# A nanobody against MtrR, mutation by mutation

The starting design is a 116-residue nanobody that rests all three of its binding loops (CDR1, CDR2 and CDR3) on a mostly helical surface of MtrR, a helix-turn-helix transcriptional regulator.

Target sequence: MDNENESREKLIICAKKEFMEKGFEKASLRAICSAAGLTTGAIYFFFKDKNGLFGAVVDEPLQRLINAIEQHFSEDMETDITEFQHTSGDHDEFAEMMISALYADRDAMLILLEKSSGSRYEGIVDRFVEMIEKHNMALANYYLAAFPDKCVNEYMLHWFSHVQINAFVHLLTHVEEKEDAVREIKPVMDMLVETWLKYVIE

Starting nanobody: EVQLQASGGGLVQAGGSLRLSCAASRSIATLNTLGWYRQAPGKQRELVASIAMDYVTNYPDSVKGRFAISRDNAENTVYLQMNSLKPEDTAVYYCNTEDILRDEFWGQGTQVTVSS

Numbering runs sequentially along each chain, without an antibody scheme. CDR1 lies against the target's Ile66, Glu70 and Phe73, CDR2 follows the helix from Met131 to Ala138, and CDR3 reaches Leu62 and the stretch from Arg120 to Met131.

All structures and mutation effects here are computed, not measured. Each step mutates the best design so far, the incumbent, and is compared with it. Mutated residues always belong to the nanobody, and the partners named for them belong to the target.

## The loops along the Glu70 and Lys134 helices

Problem 1. Arg26 in CDR1 grazes Gln63, and Tyr55 in CDR2 rests on Ala138. What affinity change is expected from mutating arginine 26 to serine and tyrosine 55 to aspartate?

Solution. A large predicted decrease, so the starting design remains the incumbent. No reliable pose emerges, and this step cannot separate the two mutations.

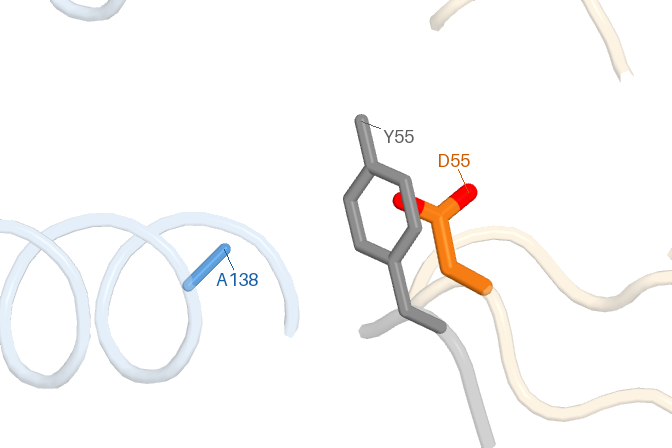
Tyrosine 55 to aspartate near Ala138, with the old side chain gray, the new one orange and target residues blue. Throughout, dashed lines are the polar contacts of just the one model drawn; the description keeps to bonds found in a majority of the models.

Problem 2. Asn32 in CDR1 lies against Lys134. Is asparagine 32 to aspartate deleterious to binding?

Solution. No, it is predicted to be advantageous, and the mutant becomes the incumbent. Asp32 keeps the contact and adds a salt bridge to Lys134. The likely benefit is a complementary charge with almost no change in shape.

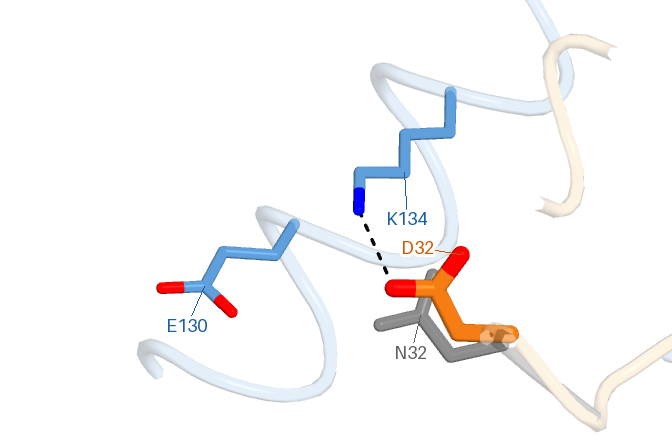
Asparagine 32 to aspartate, with the target's Glu130 and Lys134.

Problem 3. Ala29 in CDR1 brushes Phe73. Ile100 in CDR3 sits against Ile124, Arg127, Phe128 and Met131, with a backbone hydrogen bond to Arg127. How do alanine 29 to leucine and isoleucine 100 to tyrosine affect complex formation?

Solution. They are predicted to leave it about the same, and neither is kept. Leu29 reaches Glu70, Phe73 and Ser74. Tyr100 retains the backbone bond and Met131 but trades its other packing for Leu62 and Ile66. Gains and losses may cancel, or both mutations may matter little.

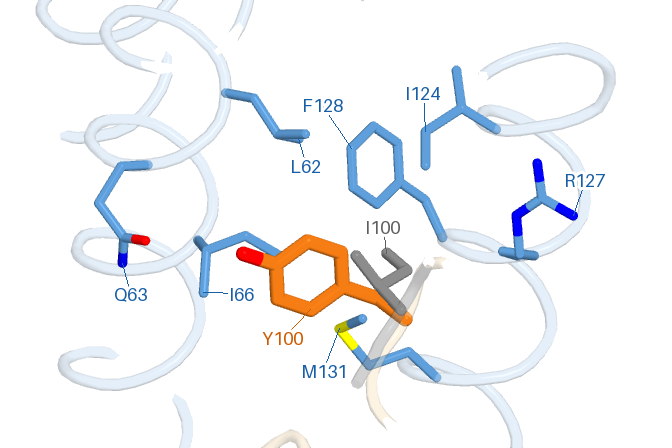
Isoleucine 100 to tyrosine among the target's Leu62, Ile66, Ile124, Arg127, Phe128 and Met131.

Problem 4. Asp54 in CDR2 touches Lys134, while Asp99 in CDR3 has no steady partner. Which way does binding move with aspartate 54 to alanine and aspartate 99 to asparagine?

Solution. Upward, in the prediction, and both mutations join Asp32 in the incumbent. Ala54 has no lasting contact, Asn99 makes a backbone hydrogen bond to Arg127, and the pose shifts.

In CDR1, Leu31 gains packing on Ile66, and both Thr30 and Leu31 gain backbone bonds to Glu70. Arg26 loses a salt bridge to Glu70, while Thr30 gives up its earlier bond to that residue and its contact with Phe73. Removing two negative charges may allow a better overall fit, but neither mutation can be credited alone.

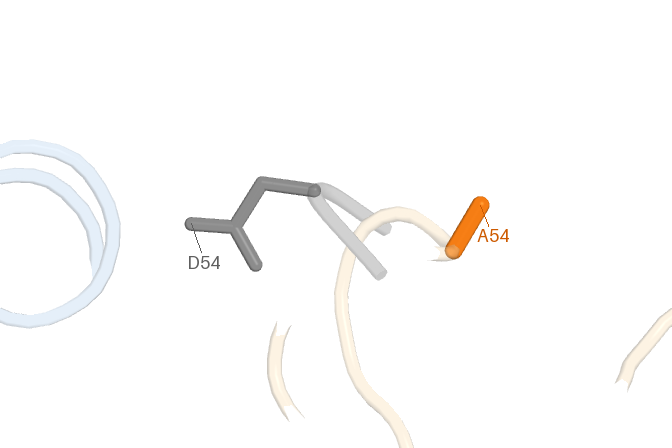
Aspartate 54 to alanine, with the old binder laid onto the new pose and no target residue close enough to draw.

Problem 5. Val56 in CDR2 leans on Lys134. Does valine 56 to isoleucine strengthen binding?

Solution. No, predicted binding gets weaker, and Val56 stays. Ile56 still touches Lys134, so the contacts do not explain the loss.

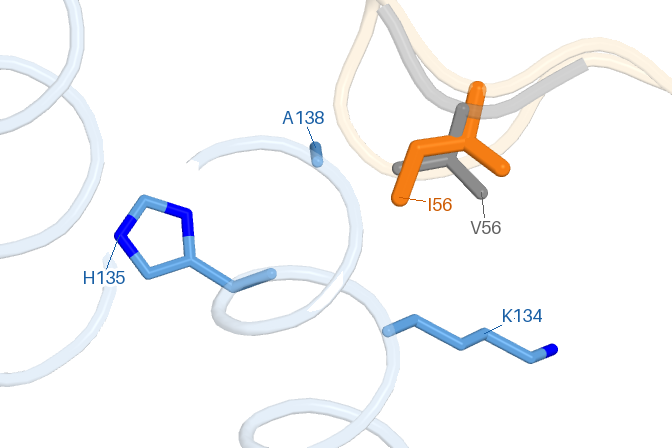
Valine 56 to isoleucine, with the target's Lys134, His135 and Ala138.

Problem 6. Met53 in CDR2 contacts Phe73, Lys134 and His135, and Val56 touches Lys134. Do methionine 53 to isoleucine and valine 56 to isoleucine together make a better binder?

Solution. No, the mutant is predicted to bind worse and is set aside. Ile53 keeps Phe73 but exchanges Lys134 and His135 for Met131, while Ile56 adds Ala138. Since Ile56 is unfavorable by itself, this step does not establish the effect of Ile53.

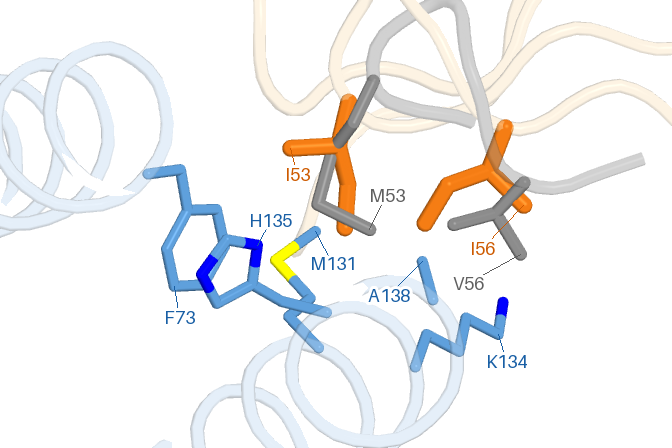
Methionine 53 and valine 56 to isoleucine, with the target's Phe73, Met131, Lys134, His135 and Ala138.

Problem 7. Leu31 in CDR1 nestles against Ile66, Glu70 and Phe73, and its backbone bonds to Glu70. What affinity change is expected from leucine 31 to glutamine?

Solution. A predicted decrease, so Leu31 stays. Gln31 keeps Ile66 and Glu70, including the bond, but swaps Phe73 for Met131. Tyr55 gains packing on His135, while Thr30 loses its backbone bond to Glu70 and Leu101 leaves Leu62. A polar amide probably suits this largely hydrophobic patch less well than leucine.

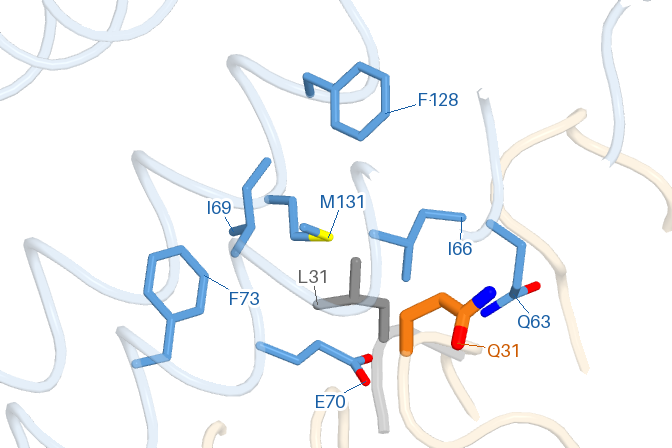
Leucine 31 to glutamine, with the target's Ile66, Glu70, Phe73 and Met131.

## The Arg120 to Glu130 stretch and the patches beside it

Problem 8. Arg102 in CDR3 forms a salt bridge with Glu130 but also presses against the like-charged Arg127. Is arginine 102 to tryptophan deleterious?

Solution. No, it is predicted to be neutral, and the incumbent stands. Trp102 lies on Gly123 and Arg127, and the nanobody's Glu98 gains a salt bridge to Arg127. Those gains and the relief of repulsion may offset losing the Glu130 bridge and Ile100's contact with Ile124.

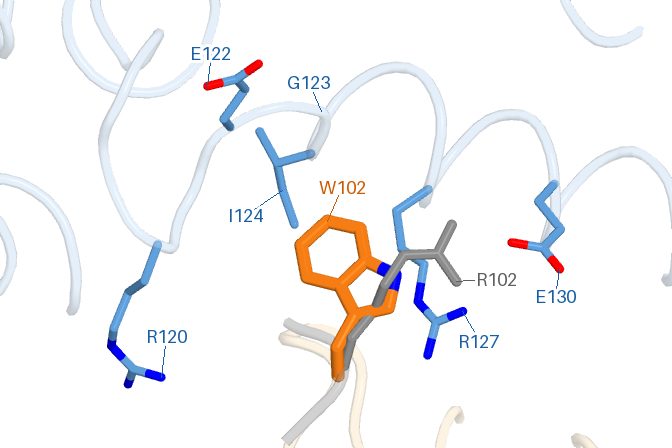
Arginine 102 to tryptophan, with the target's Gly123, Arg127 and Glu130.

Problem 9. Tyr55 now rests on Met77 and Ala138 and hydrogen-bonds to His135. Ile100 contacts Ile124, Arg127 and Phe128, with its backbone bond to Arg127. How do tyrosine 55 to aspartate and isoleucine 100 to valine affect complex formation?

Solution. It is predicted to be strongly disfavored, and both are dropped. Val100 keeps the old contacts and adds Leu62, Ile66 and Met131, but Asp55 has no stable partner. Ala54 picks up Met77, while Thr30 and Leu31 lose contacts with Glu70. The missing tyrosine is the likelier cause, though this step does not isolate it.

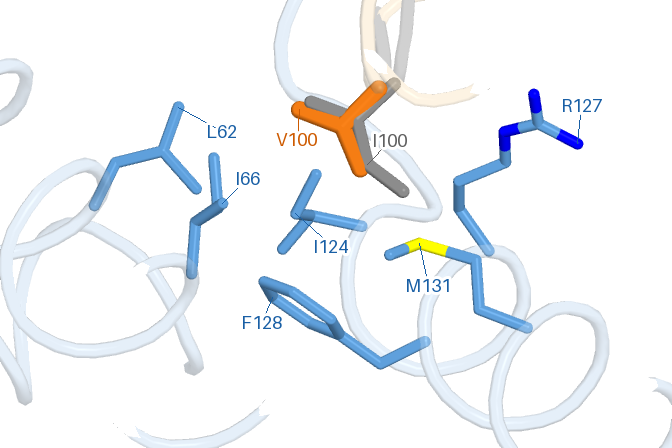
Isoleucine 100 to valine among the target's Leu62, Ile66, Ile124, Arg127, Phe128 and Met131.

Problem 10. Tyr55 contacts Met77, His135 and Ala138, and Asp103 in CDR3 forms a salt bridge with Arg120. Which way does binding move with tyrosine 55 to phenylalanine and aspartate 103 to asparagine?

Solution. Sharply downward in the prediction, leaving the incumbent in place. The complex has no trustworthy pose. Phenylalanine lacks the hydroxyl that could bond to His135, and asparagine lacks the charge that pairs with Arg120. Either loss, or both, could be responsible.

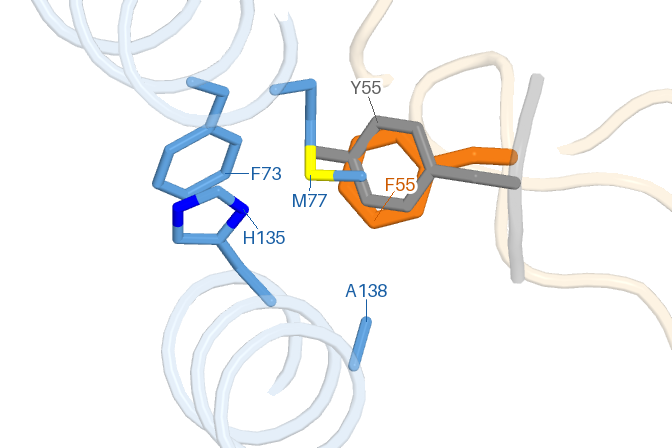
Tyrosine 55 to phenylalanine, with the target's Phe73, Met77, His135 and Ala138.

Problem 11. Leu31 sits against Ile66, Phe73 and Glu70, its backbone bonded to that glutamate. Does leucine 31 to arginine strengthen binding?

Solution. No, predicted binding gets much weaker, and Leu31 is retained. Arg31 keeps Ile66 and Glu70 and adds a hydrogen bond to Gln63, but forms no salt bridge and loses Phe73. Thr30 loses its hold on Glu70, and Leu101 leaves Leu62. As with glutamine, a polar side chain here seems to unsettle contacts well beyond its own.

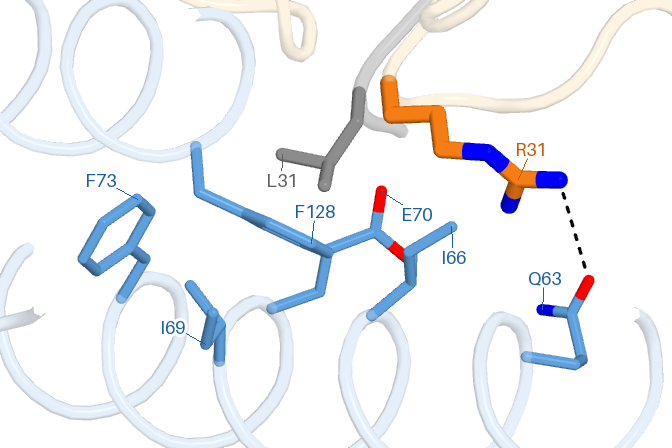
Leucine 31 to arginine, with the target's Gln63, Ile66, Glu70 and Phe73.

Problem 12. Tyr55 lies on Met77 and Ala138 and bonds to His135. Does tyrosine 55 to aspartate, by itself, make a better binder?

Solution. No, the mutant is predicted to bind far worse and is discarded. Asp55 makes no steady contact, and the pose shifts. Ile100 gains Leu62 and Met131, but Thr30 and Leu31 lose their backbone bonds to Glu70. A short, charged side chain apparently cannot replace the ring, and this mutation could by itself account for the losses in steps 1 and 9.

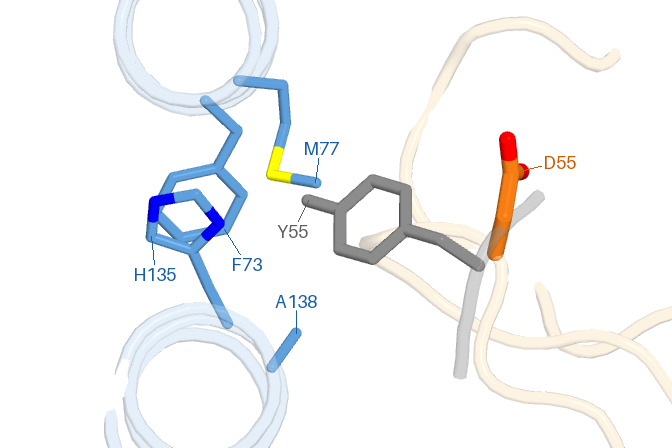
Tyrosine 55 to aspartate, with the target's Phe73, Met77, His135 and Ala138.

Problem 13. In CDR3, Leu101 touches Leu62 and Tyr121, and Asp103 pairs with Arg120. What affinity change is expected from leucine 101 to serine and aspartate 103 to glutamate?

Solution. A large predicted decrease, so neither is kept. Glu103 preserves the salt bridge and packs against Arg120, whereas Ser101 keeps Tyr121 but loses Leu62. Lost hydrophobic packing is a plausible cause, although the longer acid may contribute.

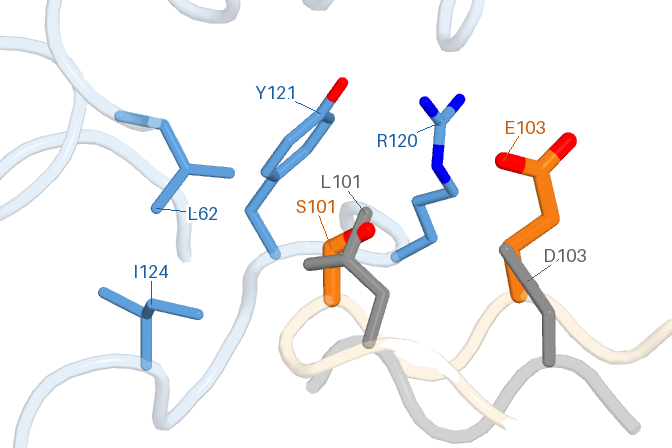
Leucine 101 to serine and aspartate 103 to glutamate, with the target's Leu62, Arg120 and Tyr121.

## CDR2 beside Met131 and His135

Problem 14. Ala52 in CDR2 has no consistent contact with the target. Is alanine 52 to isoleucine deleterious?

Solution. No, it is predicted to be advantageous, and Ile52 enters the incumbent. It reaches Met131, probably filling space beside that nonpolar side chain that alanine leaves empty.

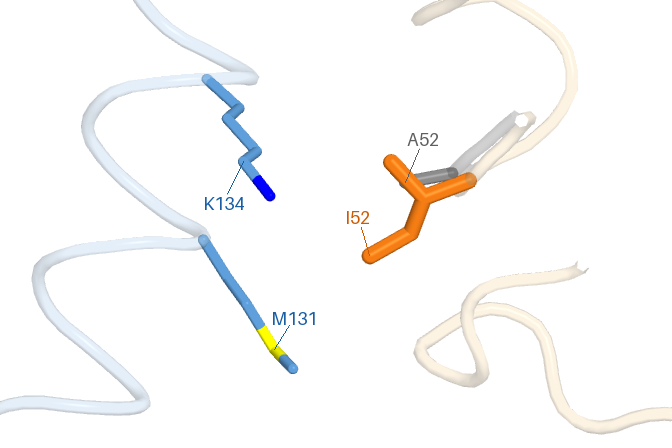
Alanine 52 to isoleucine, with the target's Met131 and Lys134.

Problem 15. Met53 contacts Phe73, Lys134 and His135. How does methionine 53 to isoleucine, by itself, affect complex formation?

Solution. It is predicted to be disfavored, so Met53 stays. Ile53 touches the same residues, while the Lys134 contact passes from Val56 to Ile52. The contacts explain little, but flexible methionine may fit better than branched isoleucine, which would also be consistent with step 6.

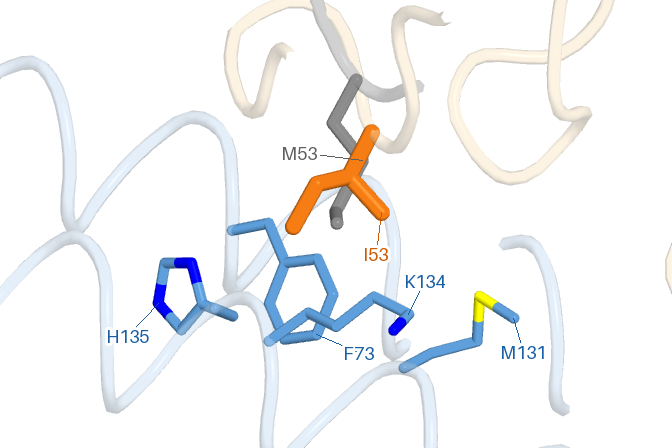
Methionine 53 to isoleucine, with the target's Phe73, Met131, Lys134 and His135.

## The whole interface

The best design comes from step 14 and carries asparagine 32 to aspartate, alanine 52 to isoleucine, aspartate 54 to alanine and aspartate 99 to asparagine. It is predicted to bind far better than the starting design, with a confidently modelled interface.

Final nanobody: EVQLQASGGGLVQAGGSLRLSCAASRSIATLDTLGWYRQAPGKQRELVASIIMAYVTNYPDSVKGRFAISRDNAENTVYLQMNSLKPEDTAVYYCNTENILRDEFWGQGTQVTVSS

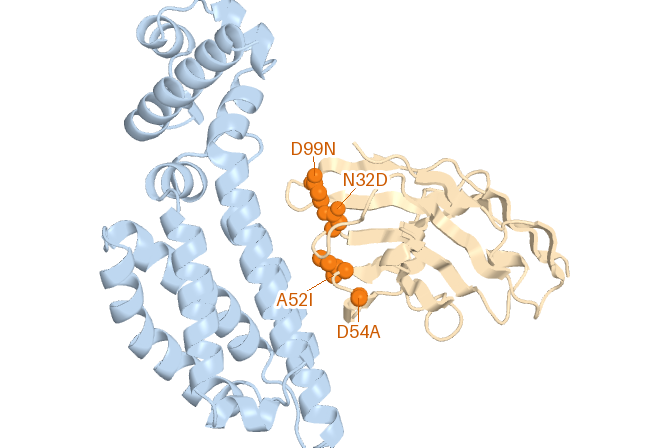
The final complex, with the target pale blue, the nanobody pale orange and side chains that differ from the start as orange spheres.

Against MtrR, the predictions favor a hydrophobic center. Leu31 covers Ile66, Phe73 and Met131 while its backbone bonds to Glu70. Ile52 meets Met131, Met53 spans Phe73, Lys134 and His135, and Val56 rests on Lys134. Tyr55 supplies a ring for Met77 and Ala138 and a hydrogen bond to His135.

In CDR3, the favored design has nonpolar Ile100 against Ile124 and Phe128, Leu101 against Leu62 and Tyr121, and Asp103 paired with Arg120, although none of these is tested alone. Position 102 accepts arginine or tryptophan. Aspartate is preferred to asparagine at 32, though its salt bridge to Lys134 is not evident in the final pose, and Ala54 and Asn99 are supported only as a pair.

The predictions argue against polar or charged side chains at 31, aspartate at 55, and isoleucine at 53 or 56. They also disfavor combining Phe55 with Asn103, or Ser101 with Glu103.